# A helical minibinder against a Mesorhizobium antitoxin domain

A tryptophan marked the binding site on the target, an antitoxin Xre/MbcA/ParS-like toxin-binding domain-containing protein from Mesorhizobium. In the starting model, it lay against a phenylalanine of a 92-residue, four-helix minibinder. No experimental data were used, and all structures and binding effects were computational predictions.

Target sequence: MNSPTRGALALDNLELRDRFVSEVPQLTSAEIGAQAGLKTKNPYATAARWKKAGNIFSVQHRGKEYFPAFQFREGRPHPTIKKALGALPPRLSAWQRAFWFMSTNGWLADKAPADMLDDPQSIIAAAEREGEEVVG

Starting binder sequence: MSEEEKFRLRLVSALADLIEFLEEDEEEDPEEFKALTEYVEYVYELIRENAEKEELIREIRKLYRFIEYYSRKSKFHREALAIMAFLLEALV

In silico complex, binder last:
């Protein structure tokens, strides 16, 4: 029989992700395609191409794909996103990346990375810090 | 969403991800899987009981050292260590 604690953890995780998707602005793949204004017959193609290139990331929740909206300026990926994604530990889950961008960070004077995209050098330095092993 | 809620959300999500990574190795080392998941569950109980941040940091550091001690240099265990380092940075 599974531990009741493990079940509670899984449910808590699901509820917290529900809250994130509802409270943090998100775009769907189709909305990204529409905002980009690029000629394409496939409304999902632009988001897929940008994600594969490392220009944006998405989270999966309840079988749906969501792209946190902070990544975009005037319908295009902010260039700092690619730089930050490249600097973060490569094995972090998509949700850990989402939470990193949205959480206040001591390396950024207690600002969230999502609020500092116009300072790419600070973002890159903070992201590289995440790869350092804990001493203890 | 308050900063405290974001912090706890980050913790809970990381522990859930860690369980998922540990489950990928369950068949290779069932005793290691059991010991690590029981400790993850213990840390989660501290979160549910609103343990102080300093206690959480101490217990998460112990979990990191457990994973490191039982690590067999696989890519999976290195991912688990990266998640734990990411967690500890958020707490400090």
């Amino acid at each position: 029989m599974n531990s009741p604690t493990r079940g509670a953890l899984a449910l808590d995780n699901l509820e917290l992700r529900d809250r994130f998707v509802s409270e943090v602005p998100q775009l769907t793949s189709a909305e990204i395609g529409a905002q980009a204004g690029l000629k394409t017959k496939n409304p999902y193609a632009t988001a897929a191409r940008w994600k594969k290139a490392g220009n944006i990331f998405s989270v999966q929740h309840r079988g749906k794909e969501y792209f946190p909206a902070f990544q975009f300026r005037e319908g295009r990926p902010h260039p700092t996103i690619k730089k930050a994604l490249g600097a973060l530990p490569p094995r972090l889950s998509a949700w850990q990346r989402a939470f990193w961008f949205m959480s206040t960070n001591g390396w950024l004077a207690d600002k969230a990375p999502a609020d500092m995209l116009d300072d790419p050098q600070s973002i890159i330095a903070a992201a590289e810090r995440e790869g350092e092993e804990v001493v203890g | 969403m308050s900063e405290e809620e974001k912090f706890r959300l980050r913790l809970v999500s990381a522990l859930a991800d860690l369980i998922e990574f540990l489950e990928e190795d369950e068949e290779e080392d069932p005793e290691e899987f059991k010991a690590l998941t029981e400790y993850v569950e213990y840390v989660y109980e501290l979160i549910r009981e609103n343990a102080e941040k300093e206690e959480l940091i101490r217990e998460i550091r112990k979990l990191y050292r457990f994973i490191e001690y039982y690590s067999r240099k696989s890519k999976f265990h290195r991912e688990a260590l990266a998640i734990m380092a990411f967690l500890l940075e958020a707490l400090v």

That tryptophan, target W100, met binder helix 4. Binder helices 1 and 2 lay along the target's N-terminal helix, while helices 3 and 4 reached its C-terminal tail. A script chose the mutations, and each variant was built from and compared with the incumbent, the best design up to that point.

## The base of the target's C-terminal tail

The mutation E to R at binder position 89, in helix 4, scored level with the starting design, which remained the incumbent. The glutamate had rested against target E130. Arginine lay along target R129, E130 and E132 and hydrogen-bonded to their backbone, but these additions brought no net gain.

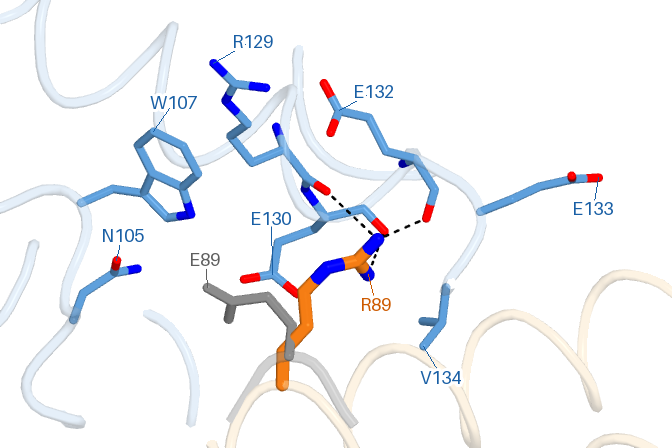
E to R at position 89 near target R129, E130 and E132, with the old side chain gray, the new one orange and target residues blue. Only one of the repeated predictions is pictured each time, with dashes for its possible hydrogen bonds; only those that persist from model to model count as bonds in the text.

E to H at position 89 scored above the starting design and became the incumbent. Histidine hydrogen-bonded to target E130 and the backbone of R129 and E132, and packed against E130, E132 and V134. Elsewhere, binder L9 gained contact with target F20. Since arginine had also removed the negative charge and reached the backbone, the advantage may have come from the fit of the compact ring.

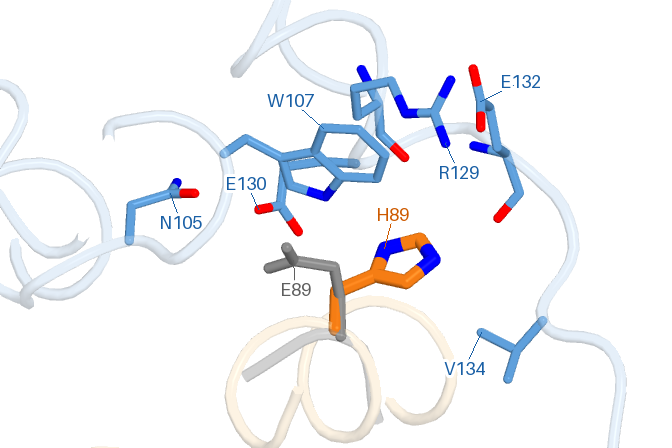
E to H at position 89, with target R129, E130, E132 and V134.

## The target's N-terminal helix

A variant combining R to H at position 8, E to Q at position 41 and L to K at position 88 scored far below the incumbent. Binder R8 and E41 had formed salt bridges with target D12 and R6, respectively, and binder L88 had covered target V134. No reliable complex emerged. Weakened charge pairing and lost nonpolar contact were both plausible causes.

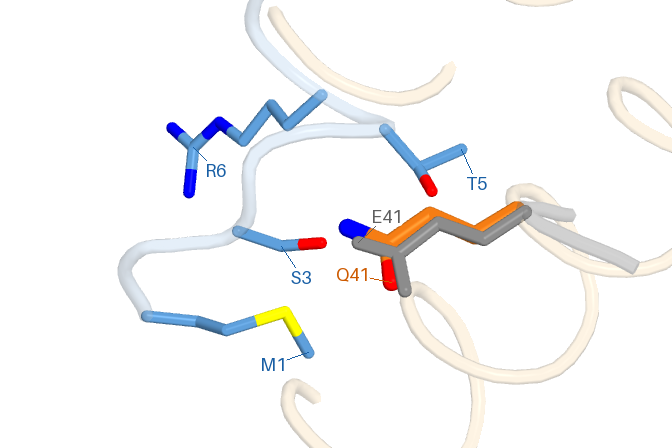
E to Q at position 41, with target S3, T5 and R6.

Together, R to K at position 8, Y to R at position 44 and E to P at position 45 were predicted to diminish binding sharply. Binder Y44 had lain across target A8, L9 and D12, hydrogen-bonding to D12 and the A8 backbone, while binder E45 bonded to target T5. The variant could not be placed with confidence. Lysine kept the charge at position 8, but the aromatic ring was gone and proline probably strained helix 2.

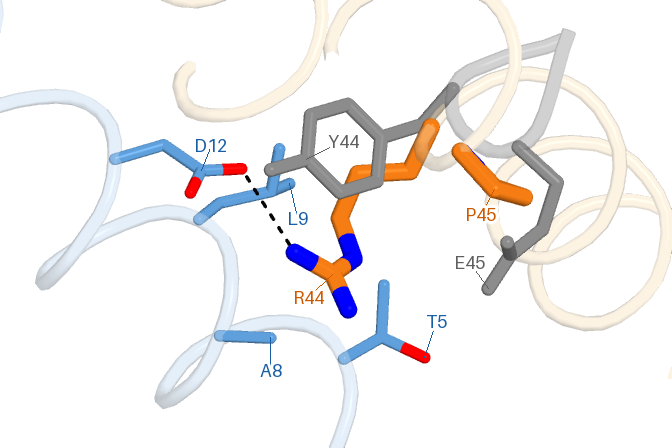
Y to R at position 44 and E to P at position 45, with target T5, A8, L9 and D12.

## The tail and the rim of the site

R to F at position 61, in helix 3, left predicted binding essentially unchanged and was not retained. Arginine had only grazed target V134, V135 and G136. Phenylalanine packed against this stretch, and binder Y64 gained contact with V134. Covering the presumably mobile end of the chain seemed to offer little by itself.

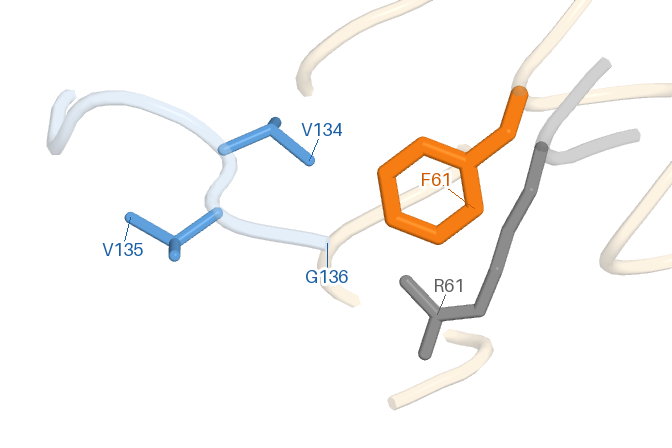
R to F at position 61, with target V134, V135 and G136.

Pairing M to Y at position 1 with I to T at position 83 gave a variant that scored below the incumbent. Binder M1 had touched target R19 and F20, its backbone bonding to target E23; tyrosine kept only the R19 contact. Threonine added a hydrogen bond to target Q96. However, binder E5, K6 and L9 lost their links to target R19, M102 and F20, respectively, suggesting that the start of helix 1 had loosened.

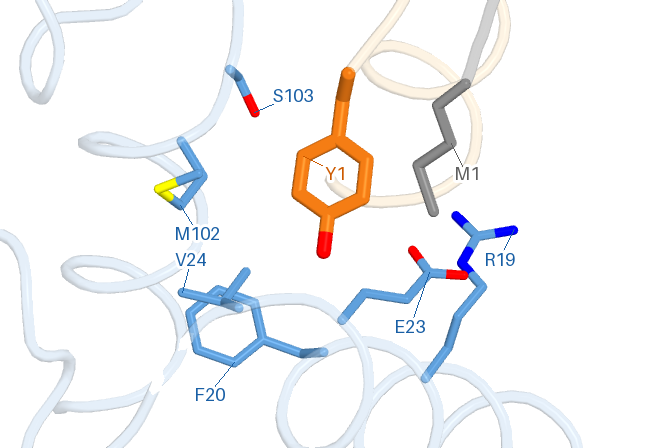
M to Y at position 1 near target R19, F20 and E23, with the old binder superimposed on the new pose.

S to N at position 13, R to F at position 61 and A to N at position 85 were jointly predicted to boost binding, and all were carried forward. Binder N13 kept the serine's contacts with target R17 and F99, and F61 packed against target V134 and V135. Where alanine had scarcely reached V134, binder N85 hydrogen-bonded to the backbone of target E130, E132 and V134, although H89 gave up some nearby contacts. An amide suits exposed loop backbone, and F61 alone had been neutral, so N85 was a plausible contributor, but it was not tested separately.

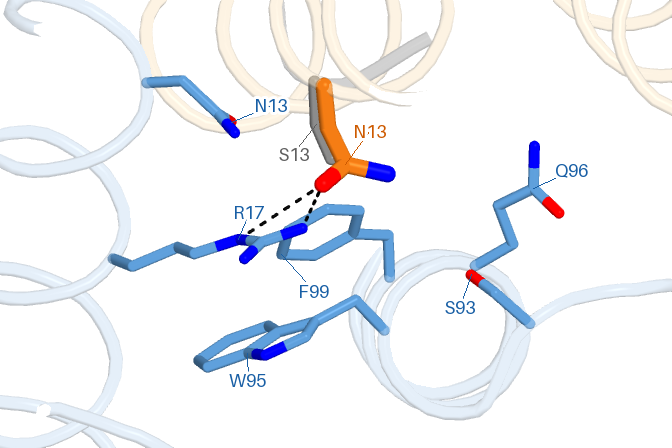
S to N at position 13, with target R17, Q96 and F99.

## Binder helices 1 to 3

The variant carrying V to L at position 12, F to E at position 33 and T to R at position 37 scored well below the new incumbent. Binder V12 had fitted against target D12, N13 and L16, while F33 and T37 lay at the fringe of target R6. No dependable pose was obtained. Leucine may have crowded the helix contact, or the added arginine may have repelled R6.

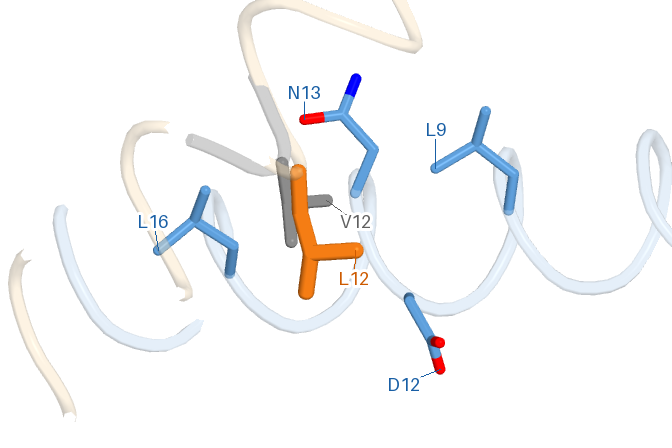
V to L at position 12, with target L9, D12, N13 and L16.

L to Y at position 15 with E to D at position 23 was predicted to diminish binding greatly. Binder L15 had packed against target L9, and binder E23 had formed a salt bridge with target R6. The variant's placement was uncertain, leaving open whether tyrosine was too bulky or aspartate too short.

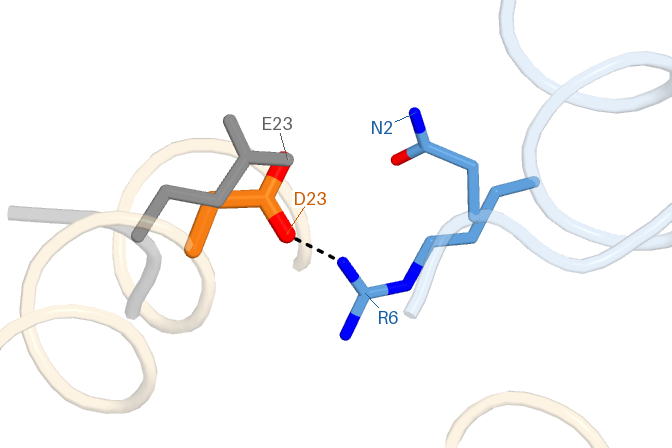
E to D at position 23, with target N2 and R6.

With E to Q at position 5 and L to Y at position 9, the design fell far below the incumbent. Binder E5 had paired with target R19, whereas neutral glutamine found no stable partner. Binder L9 had sat among target L16, F20 and F99; tyrosine kept L16 and F99 but exchanged F20 for packing and hydrogen bonding with R19. The salt bridge from binder E23 to target R6 also disappeared. The new hydrogen bond apparently could not offset these losses.

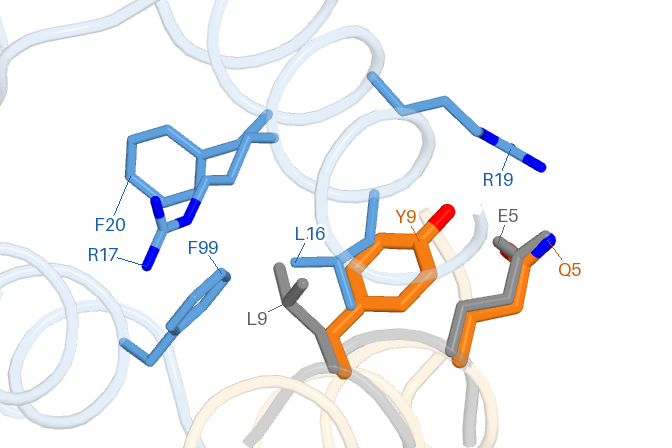
L to Y at position 9 and E to Q at position 5, with target L16, R19, F20 and F99.

F to W at position 61 plus Y to E at position 64 scored on a par with the incumbent, which was kept. Tryptophan extended the packing on target V134 and V135 to G136. Binder Y64 had only brushed target E133, and glutamate made no lasting contact. Some helix 4 packing on target R91 and E130 was lost. As before, more coverage of the tail's tip brought no evident benefit.

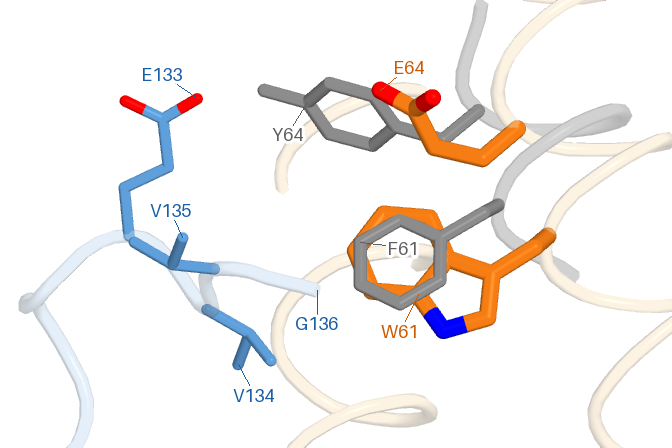
F to W at position 61 and Y to E at position 64, with target E133 through G136.

A variant with L to S at position 9 and A to K at position 16 scored far below the incumbent. No convincing complex was modelled. Serine was probably too small and polar for the patch formed by target L16, F20 and F99. Lysine, in turn, put a long, charged chain where binder A16 had sat closely against target L9 and N13.

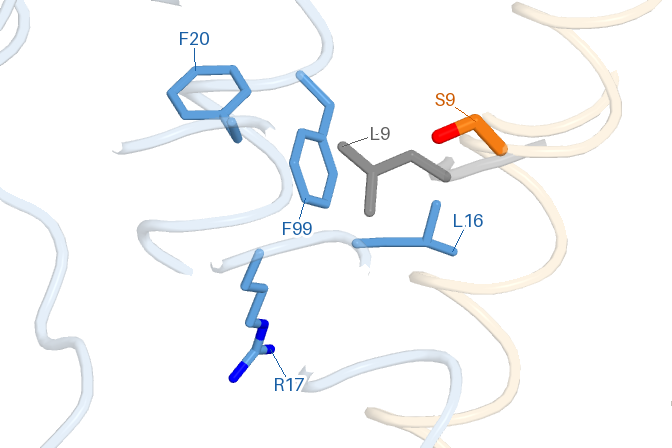
L to S at position 9 near target L16, F20 and F99, with the variant superimposed on the earlier design's pose.

## Helix 4 and the neighbouring binder surface

R to Y at position 10 combined with F to R at position 86 was predicted to diminish binding severely. Binder R10 had formed a salt bridge with target E130; tyrosine instead lay against target F99 and S103 and bonded to the M102 backbone. Binder F86 had nestled among target L92, Q96, W100 and E130, but arginine offered only a hydrogen bond to the Q96 backbone. Both the lost charge pair and the lost aromatic packing could have contributed.

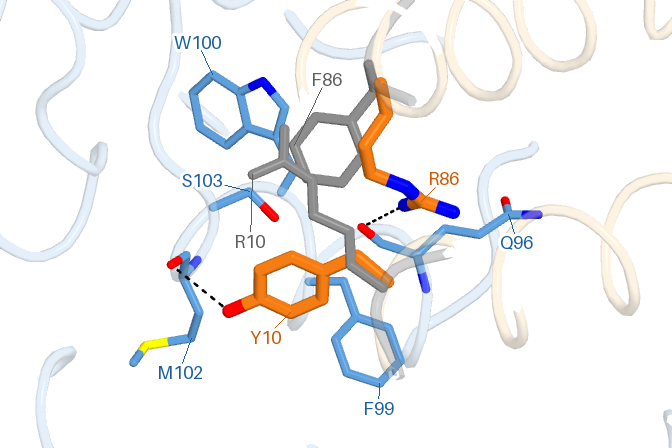
F to R at position 86 and R to Y at position 10 near target Q96, F99, W100 and M102, with the old binder superimposed on the new pose.

On its own, A to K at position 82 scored below the incumbent. Alanine had made only marginal contact with target R91. Lysine packed against that arginine, bringing positive charges together, while binder R78 lost contact with it and N85 lost its bond to the target E130 backbone. Repulsion was a likely explanation.

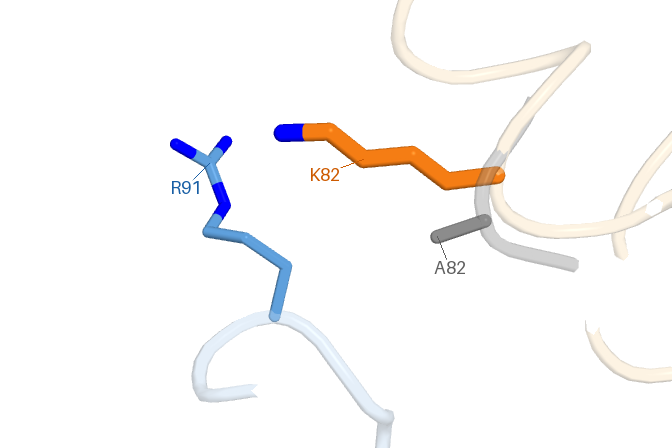
A to K at position 82, with target R91.

A large drop in predicted binding followed V to P at position 12 together with L to M at position 88. Methionine preserved the leucine's contact with target V134. Proline kept target D12 but lost N13 and L16, and binder M1, K6 and L9 each lost an interaction. This pattern suggested that proline had distorted helix 1, although the mutations were not separated.

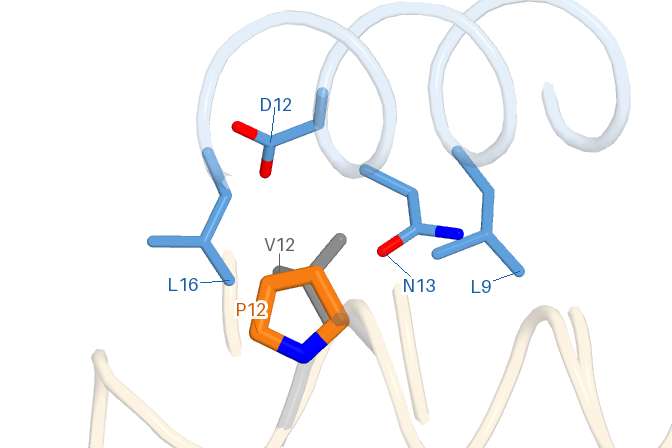
V to P at position 12, with target D12, N13 and L16.

F to K at position 86, with no accompanying mutation, scored far below the incumbent. Lysine still touched target L92 and W100 and formed a salt bridge with E130, but no longer packed against Q96. The salt bridges from binder R10 to target E130 and from binder E79 to target R91 vanished. A flexible, charged chain appeared to be a poor substitute for a ring in this partly nonpolar pocket.

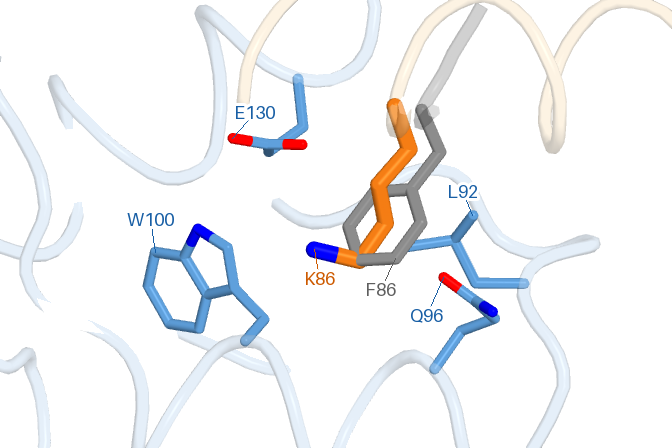
F to K at position 86, with target L92, Q96, W100 and E130.

L to M at position 9 with A to T at position 82 scored above the incumbent and replaced it. Methionine retained contact with target L16, F20 and F99. Threonine packed against target R91 and L92, filling space beyond alanine's reach without lysine's charge. Binder Y64 gained a hydrogen bond to target E133, although binder E68 also approached that like charge and H89 lost a backbone bond to target E130. Neither mutation could be credited individually.

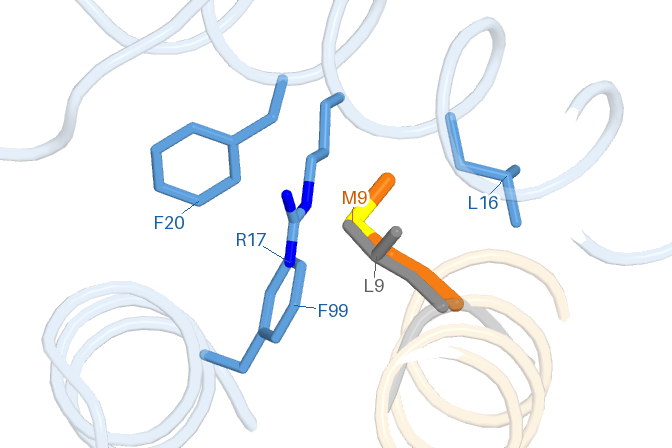
L to M at position 9, with target L16, F20 and F99.

E to R at position 26, T to R at position 37 and F to R at position 86 were together predicted to diminish binding strongly. Binder E26 had formed a salt bridge with target R6, and T37 had hydrogen-bonded to it. No trustworthy pose was found. Arginines at these positions would be expected to repel R6, and the ring beside target W100 was again missing.

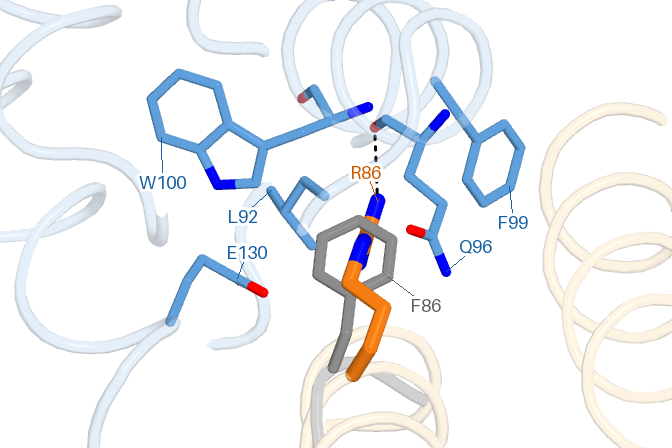
F to R at position 86, with target L92, Q96, F99 and W100.

## The assembled interface

The best design overall carried M9, N13, F61, T82, N85 and H89 in place of the starting residues. It scored far above the starting design, and its interface was predicted with confidence.

Final binder sequence: MSEEEKFRMRLVNALADLIEFLEEDEEEDPEEFKALTEYVEYVYELIRENAEKEELIREIFKLYRFIEYYSRKSKFHREALTIMNFLLHALV

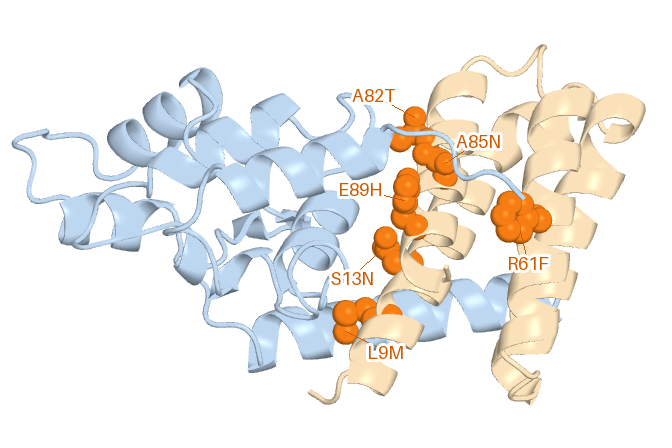
The final complex, with the target pale blue, the binder pale orange and side chains that differ from the start shown as orange spheres.

The predictions favored an aromatic ring at binder position 86, against target L92, Q96 and W100, and an aliphatic methionine or leucine at position 9, against target L16, F20 and F99. Along the target's N-terminal helix, they favored keeping binder V12, L15, A16 and Y44, though this evidence came from combined mutations. The same caveat applied to the charge pairs: binder E23, E26 and E41 with target R6, binder E5 with target R19, binder R8 with target D12, and binder R10 with target E130.

At the target's tail, the predictions favored hydrogen bonding to the backbone from compact side chains, namely histidine at binder position 89 and probably asparagine at 85, while aromatic packing from position 61 made little difference. A small, neutral residue appeared to suit position 82. The features to avoid were positive charge at position 86 or at position 82 beside target R91 and, less certainly, arginines near target R6, extra bulk at positions 12, 15 and 16, and prolines within the contacting helices.